The target was a heavy-metal-associated domain-containing protein from the Parcubacteria group.

Target sequence: MPSKSMATSTFKVLHLDCQSCAMVMEGICEDTAGVTKAEVNSGKRIIVVEHEESVTPTALKQALDAEGYPVEVLTTPL

Starting antibody Fv, numbered sequentially along each chain: VH: EVQLVESGGGLVKPGGSLKLSCTASGFNVYYRNLSWVRQTPEKRLEWVAFIKKGSGEKYYPDTVKGRFTISRDNAENTLYLQMSSLKSEDTAIYYCARDEHHFLKYWGLGTTLTVSS VL: DIQMTQSPSSLSASLGGRVTITCKASQDIDLRLAWYQHKPGKGPRLLIHYAAISLPGIPSRFSGSGSGRDYSFSISNLEPEDVATYYCLQRYDGMSFGAGTKLELK

This is the structural model for those sequences.
Amino acid sequence: MPSKSMATSTFKVLHLDCQSCAMVMEGICEDTAGVTKAEVNSGKRIIVVEHEESVTPTALKQALDAEGYPVEVLTTPL
Amino acid sequence: EVQLVESGGGLVKPGGSLKLSCTASGFNVYYRNLSWVRQTPEKRLEWVAFIKKGSGEKYYPDTVKGRFTISRDNAENTLYLQMSSLKSEDTAIYYCARDEHHFLKYWGLGTTLTVSS
Amino acid sequence: DIQMTQSPSSLSASLGGRVTITCKASQDIDLRLAWYQHKPGKGPRLLIHYAAISLPGIPSRFSGSGSGRDYSFSISNLEPEDVATYYCLQRYDGMSFGAGTKLELK
């Protein structure tokens, strides 16, 4: 099978009201086909998503926004 | 629309075998974590098998390990539970279920296994 | 294995009332707890996940709270459709359900 190229996308979390909310955001991202891991860093107010290159940052933003977790795509990690 | 439909339940004598099926629609079984959960006559819910999305890594509780096998057929979009060495304690309603956000959100209606002499 | 101790095993309450069900885990499960409603002839219905977050379409009279090992689930303004058995589930390590709470209206 051909190997798949992997990428990392980072998003600024605009509202982080509770720890449970952070866990839901990770789950939303990880439900997307091609995502392997998502992790919220509450101190930096970011979510970092590891995924196949075929997954776009826009698709991840749309999934989070649709469930009421607004984010901004960050073009520079950290 | 996500749907899960179990089939294959019935009456089996102790020591027998049975294979349950769960046909999925609205998603591809390869991309989602899937489980079998049973409800005993005492109304307890018990997890009995789990298969991980992608890799297909499988997990079982000790109560069924070595006797039950979860598997999937991606072409038929179907999840299976092969049960062998059945005991009266395996009598239950068997549900297949799918994760969403790491919890079992979608469930079938169940199929009943009765293990009796 | 993580054991979930659910209390009480049964409840009888009046229409319009409020009930509370608790689950205690044998170890810290870090909010990885869900609440389900189960009626005969149907699959369980996921009401709340991550201890306190309601699923889309779940009435606001269902609520959850807790952390660490100790979790609570409440139903306010009880309605006839709430007659069911309720279960907690942990997903921290493997899967374990509470023994269930049968809710009846008096």

All structures and outcomes here were computational predictions, and none was tested experimentally.

Round 1 combined heavy-chain p.Tyr30Glu and p.His102Arg with light-chain p.Ile53Val. The variant came out about level with the starting design in the prediction and was not kept. Heavy-chain His102 had packed against and hydrogen-bonded to target Glu30, whereas arginine formed salt bridges with target Glu26 and Glu30. Light-chain Val53 preserved the packing on target Ser20 and Val24, and heavy-chain position 30 had no consistent partner before or after.

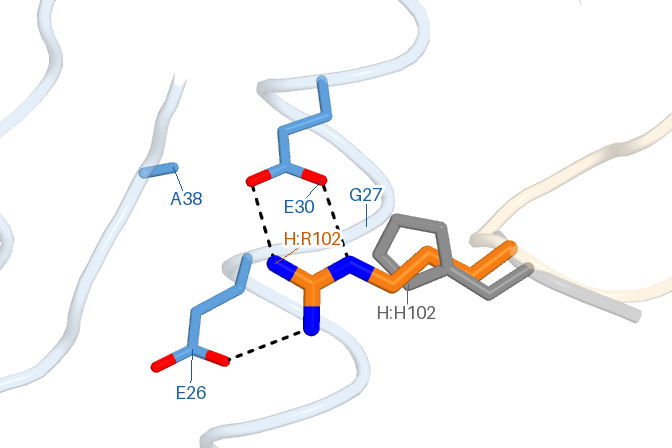
Heavy-chain p.His102Arg, with the old side chain in gray, the new one in orange, and target Glu26, Gly27, Glu30 and Ala38 in blue. In every panel, a dashed line is a polar contact in that particular model; only those that persist from model to model count as bonds in the text.

Round 2 tested light-chain p.Ile53Gly, which underperformed the starting design by a wide margin in silico. This CDR-L2 isoleucine had rested on Ser20 and Val24, a turn apart on a target helix. With glycine, the antibody could not be placed reliably on the target, suggesting that a side chain was needed to cover this patch, although added loop flexibility may also have mattered.

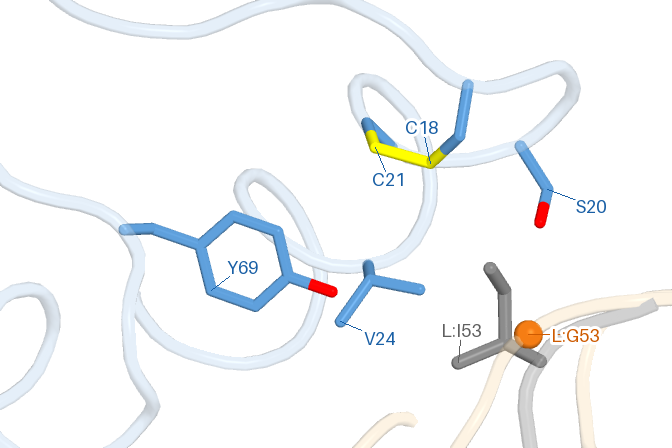
Light-chain p.Ile53Gly beside target Cys18, Ser20, Cys21, Val24 and Tyr69.

Round 3 introduced heavy-chain p.His102Arg alone. The predicted effect was neutral, so the starting design stayed. The longer, positively charged CDR-H3 side chain again paired with target Glu26 and Glu30, and heavy-chain Lys53 gained a hydrogen bond to the backbone of target Val35. The contacts did not explain why these additions brought no benefit.

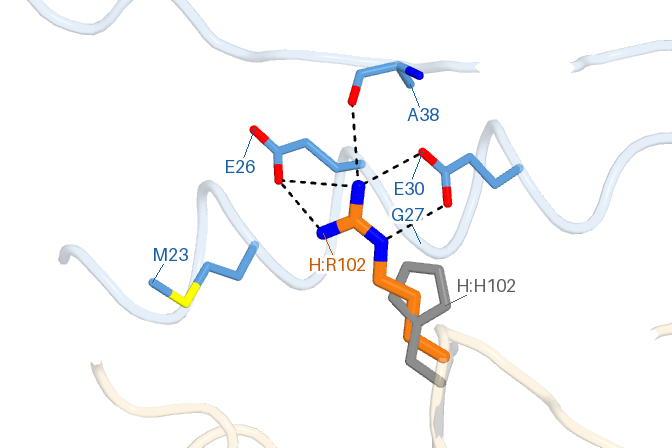
Heavy-chain p.His102Arg with target Met23, Glu26, Gly27, Glu30 and Ala38.

Round 4 brought together heavy-chain p.Arg32Ser and p.His101Thr and light-chain p.Tyr50Thr, giving a far poorer predicted binder. Heavy-chain Arg32 had formed a salt bridge with target Asp31, while heavy-chain His101 had hydrogen-bonded to that aspartate and lain against target Gly27 and Ile28. Light-chain Tyr50 had covered target Ser20, Met23 and Val24. No dependable complex emerged. The shorter replacements probably could not maintain this hold on the helix, but the loss could not be assigned to any one of them.

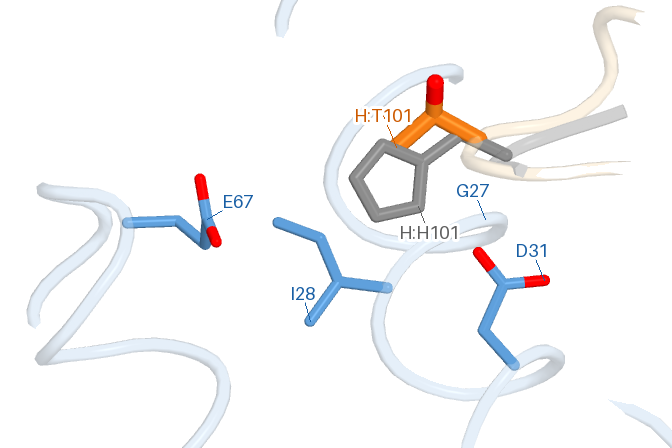
Heavy-chain p.His101Thr near target Gly27, Ile28, Asp31 and Glu67.

In round 5, heavy-chain p.Tyr31Phe accompanied light-chain p.Arg32Gly and p.Ile53Val, and the variant came out behind in the prediction. Heavy-chain Tyr31 had leaned on target Ala33, and light-chain Arg32 had only grazed target Met23. The new placement was too uncertain to interpret. Since Val53 had been tolerated in round 1, the missing tyrosine hydroxyl or a more flexible CDR-L1 seemed likelier causes.

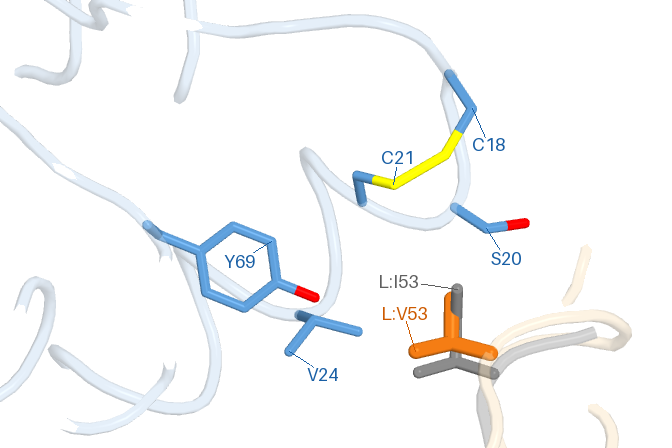
Light-chain p.Ile53Val with target Cys18, Ser20, Cys21, Val24 and Tyr69.

Round 6 made the heavy-chain mutations p.Tyr30Glu, p.Glu100Asn and p.His102Gly, which together were predicted to be damaging. Replacing Glu100 removed a negative charge near target Asp31, in principle easing repulsion, but glycine removed the side chain that had engaged target Glu30. The binding geometry became uncertain. Lost contact or a looser CDR-H3 may have outweighed any electrostatic relief.

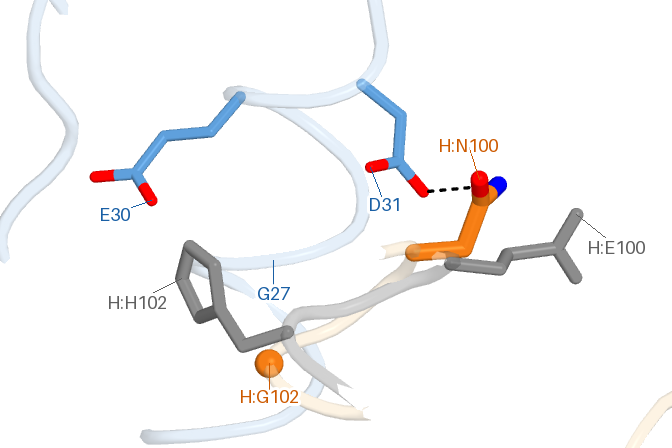
Heavy-chain p.His102Gly and p.Glu100Asn beside target Gly27, Glu30 and Asp31.

Round 7 examined light-chain p.Ile53Val alone. It was predicted to be tolerated, with no real gain, and was not adopted. Valine, one carbon smaller than isoleucine, still sat against target Ser20 and Val24. Taken with the glycine result, this suggested that a small branched hydrophobic side chain was enough here.

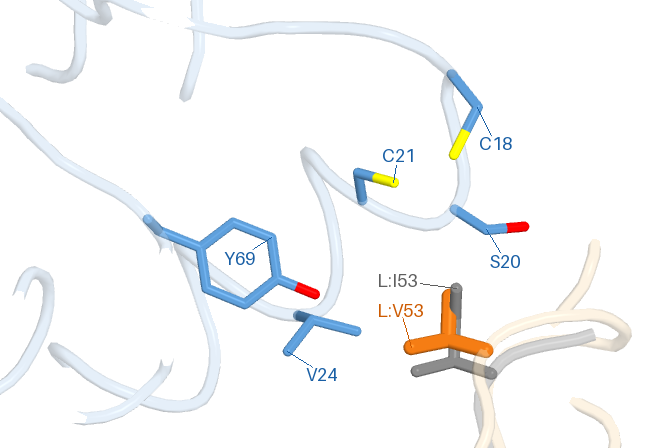
Light-chain p.Ile53Val near target Ser20, Val24 and their neighbours.

Round 8 applied heavy-chain p.Tyr31Glu, p.Glu100Gly and p.His102Asn. The variant roughly matched the starting design in silico and was set aside. Glu31 kept the packing on target Ala33, suggesting that an aromatic ring was not essential there. Gly100 and Asn102 made only glancing contact around target Asp31, and heavy-chain Arg32 lost its salt bridge to that residue. Removing the repulsion from Glu100 may have offset these losses.

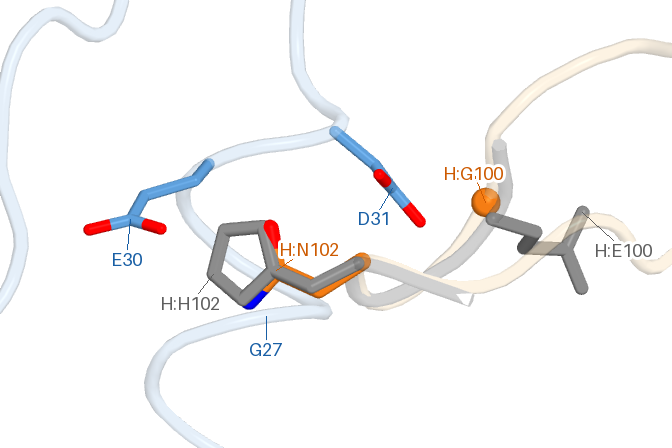
Heavy-chain p.His102Asn and p.Glu100Gly with target Gly27, Glu30 and Asp31.

Round 9 combined heavy-chain p.Gly54Glu with light-chain p.Ala52Ile and p.Ile53Val. The variant strongly outperformed the starting design in silico and became the best design so far, carrying all three mutations forward. Previously unengaged positions now reached the target: heavy-chain Glu54 lay against target Ala33 and hydrogen-bonded to the backbone of Gly34, while light-chain Ile52 met target Ser20. Light-chain Val53 retained the old packing.

Elsewhere, heavy-chain Lys53 gained a hydrogen bond to the backbone of target Val35, and light-chain Asp30 gained one to target Gln19. Broader coverage at both ends of the helix probably outweighed the loss of the heavy-chain Arg32 salt bridge and the closeness of Glu54 to the like-charged target Glu52. Because Val53 alone had been neutral, the other mutations were the likelier contributors, though neither was isolated.

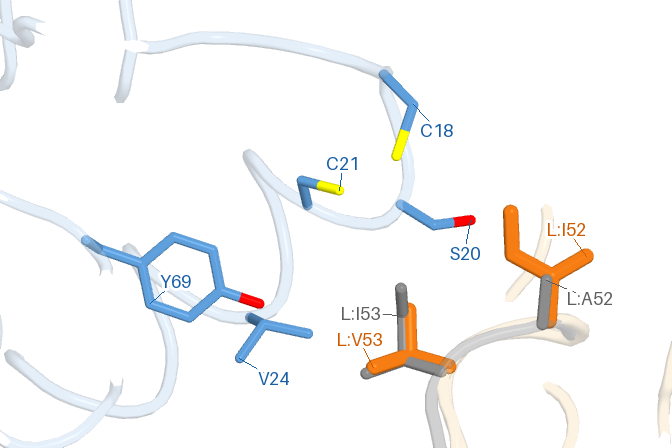
Light-chain p.Ile53Val and p.Ala52Ile beside target Cys18, Ser20, Cys21, Val24 and Tyr69.

Round 10 tested heavy-chain p.His102Arg on this new background. It came out ahead in the prediction and was carried forward in the best design so far. Where histidine had engaged only target Glu30, arginine formed salt bridges with Glu26 and Glu30, lay along Glu26 and hydrogen-bonded to the backbone of target Ala38. That packing and backbone bond had been absent when the same mutation was neutral, so the round 9 changes may have let arginine seat more fully.

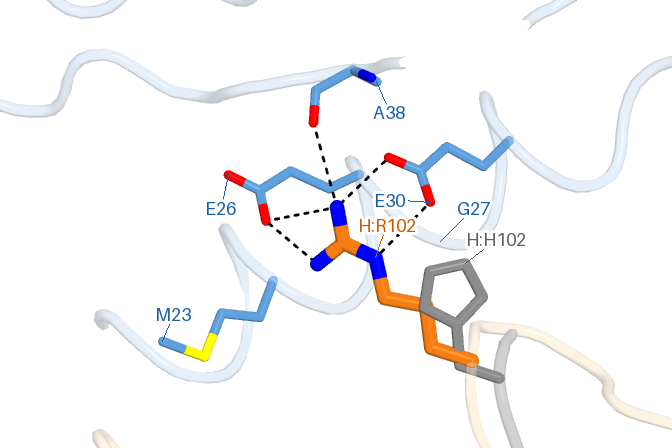
Heavy-chain p.His102Arg among target Met23, Glu26, Gly27, Glu30 and Ala38.

Round 11 introduced heavy-chain p.Arg32Leu and p.His101Glu with light-chain p.Leu31Ala, and the predicted effect was strongly negative. In the best design so far, heavy-chain Arg32 had regained its salt bridge to target Asp31, heavy-chain His101 hydrogen-bonded to target Asp31 and Glu67, and light-chain Leu31 covered target Gln19 and Met23. The variant found no convincing fit. Removing a positive charge, placing a carboxylate among acidic residues and trimming a hydrophobic contact could each have contributed.

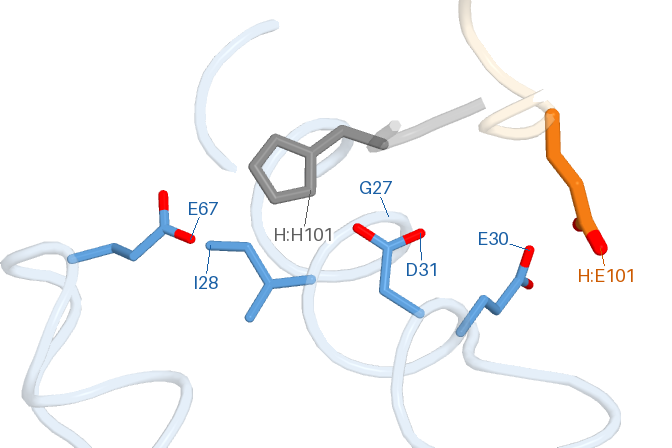
Heavy-chain p.His101Glu, overlaid on the earlier design's pose, with target Gly27, Ile28, Glu30, Asp31 and Glu67.

Round 12 tried heavy-chain p.Tyr31Pro, which underperformed the best design so far in silico. Proline still touched target Ala33, but heavy-chain Glu54 no longer packed there. Its constrained backbone may have reshaped CDR-H1 and disturbed the fit of the neighbouring CDR-H2.

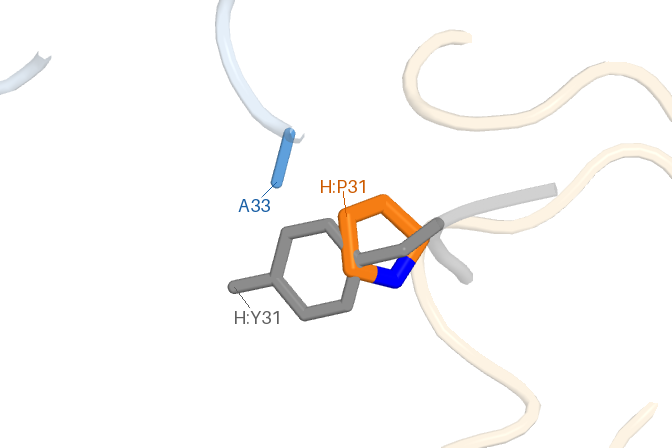
Heavy-chain p.Tyr31Pro next to target Ala33.

In round 13, heavy-chain p.Arg102Met produced a much poorer predicted binder. The salt bridges to target Glu26 and Glu30 and the bond to the Ala38 backbone disappeared, and methionine merely brushed target Glu30 and Asp31. As methionine is long but uncharged and lacks a side-chain hydrogen-bond donor, length alone appeared insufficient for this acidic patch.

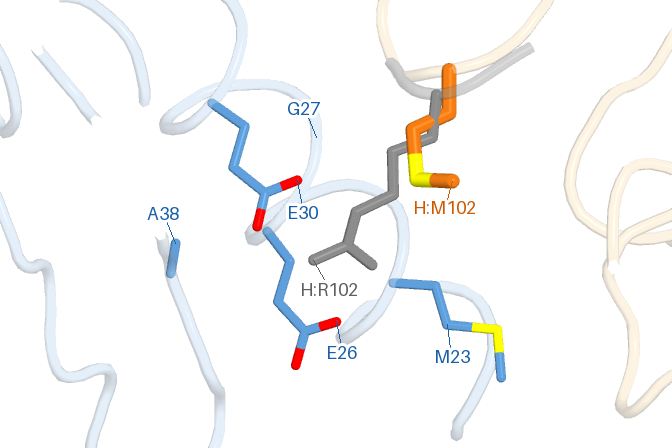
Heavy-chain p.Arg102Met with target Met23, Glu26, Gly27, Glu30 and Ala38.

Round 14 joined heavy-chain p.Lys53Arg to light-chain p.Leu31Thr and p.Ile52Ser, a set predicted to be severely damaging. Heavy-chain Lys53 had hydrogen-bonded to the backbone of target Glu30, Thr32 and Val35, where the helix gives way to a loop. Light-chain Leu31 and Ile52 had covered target Gln19, Ser20 and Met23 between them. No trustworthy arrangement was obtained. Arginine's broader tip may have fitted badly, or the smaller polar residues may have given up needed packing; this round could not separate the possibilities.

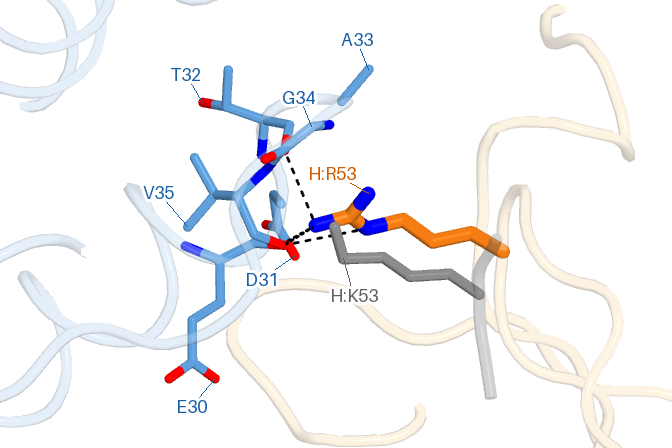
Heavy-chain p.Lys53Arg beside the target stretch from Glu30 to Val35.

Round 15 tested light-chain p.Tyr50His, which came out behind the best design so far in the prediction. Histidine kept the main-chain hydrogen bond to target Ser20 and the packing on Met23 and Val24, but lost tyrosine's packing on Ser20 and its hydrogen bond to the Met23 backbone. Light-chain Asp30 and Arg32 gained packing on target Met23, as did Ile52 on target Gln19. Meanwhile, light-chain Val53 lost target Ser20, and heavy-chain His101 lost its packing on target Gly27 and a hydrogen bond to Asp31. The smaller ring seemed to have shifted the wider interface.

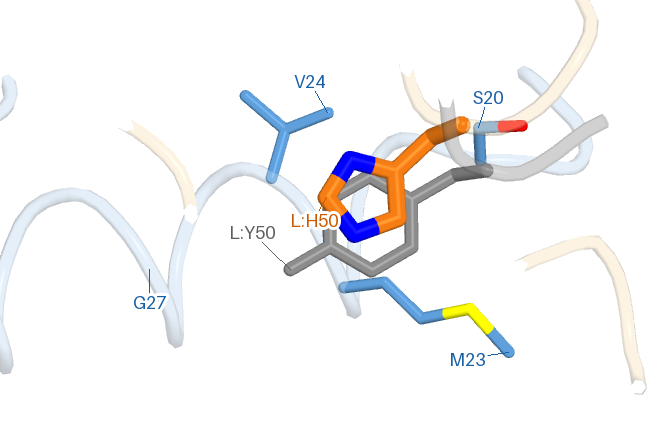
Light-chain p.Tyr50His with target Ser20, Met23, Val24 and Gly27.

The best design overall came from round 10 and carried heavy-chain p.Gly54Glu and p.His102Arg with light-chain p.Ala52Ile and p.Ile53Val. It was a far better predicted binder than the starting design, although confidence in its modelled interface was only moderate.

Final sequence: VH: EVQLVESGGGLVKPGGSLKLSCTASGFNVYYRNLSWVRQTPEKRLEWVAFIKKESGEKYYPDTVKGRFTISRDNAENTLYLQMSSLKSEDTAIYYCARDEHRFLKYWGLGTTLTVSS VL: DIQMTQSPSSLSASLGGRVTITCKASQDIDLRLAWYQHKPGKGPRLLIHYAIVSLPGIPSRFSGSGSGRDYSFSISNLEPEDVATYYCLQRYDGMSFGAGTKLELK

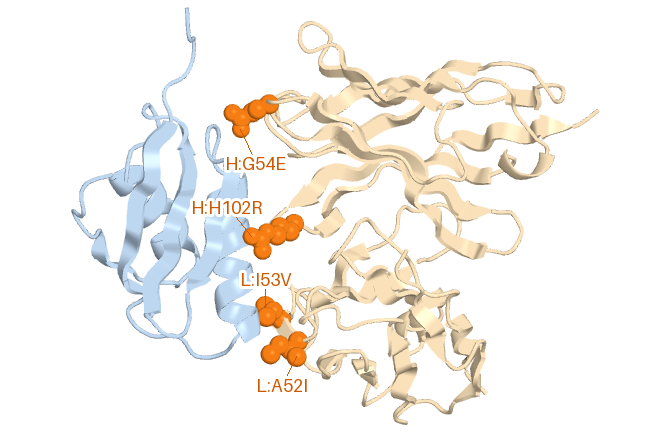
The whole final complex, with the target in pale blue, the binder in pale orange and the side chains that differ from the start as orange spheres.

Overall, the predictions favored hydrophobic and aromatic packing at one end of the target helix and positive charge or hydrogen-bond donors at the other. Target Gln19, Ser20, Met23 and Val24 were covered by light-chain Leu31, His49, Tyr50, Ile52 and Val53, with tyrosine preferred to histidine at 50 and either valine or isoleucine suitable at 53. Acidic target Glu26, Glu30 and Asp31 were met by heavy-chain Arg32, His101 and Arg102, although arginine at 102 helped only after the round 9 mutations. At the adjoining target loop, the favored design used heavy-chain Lys53 and Glu54 for hydrogen bonds to the backbone, and Tyr31 for packing.

The predictions disfavored glycine at light-chain 53, proline at heavy-chain 31 and methionine at heavy-chain 102. They also argued against replacing heavy-chain Arg32, Lys53 and His101 or shrinking light-chain Leu31 and Ile52, though that evidence came only from combined mutations.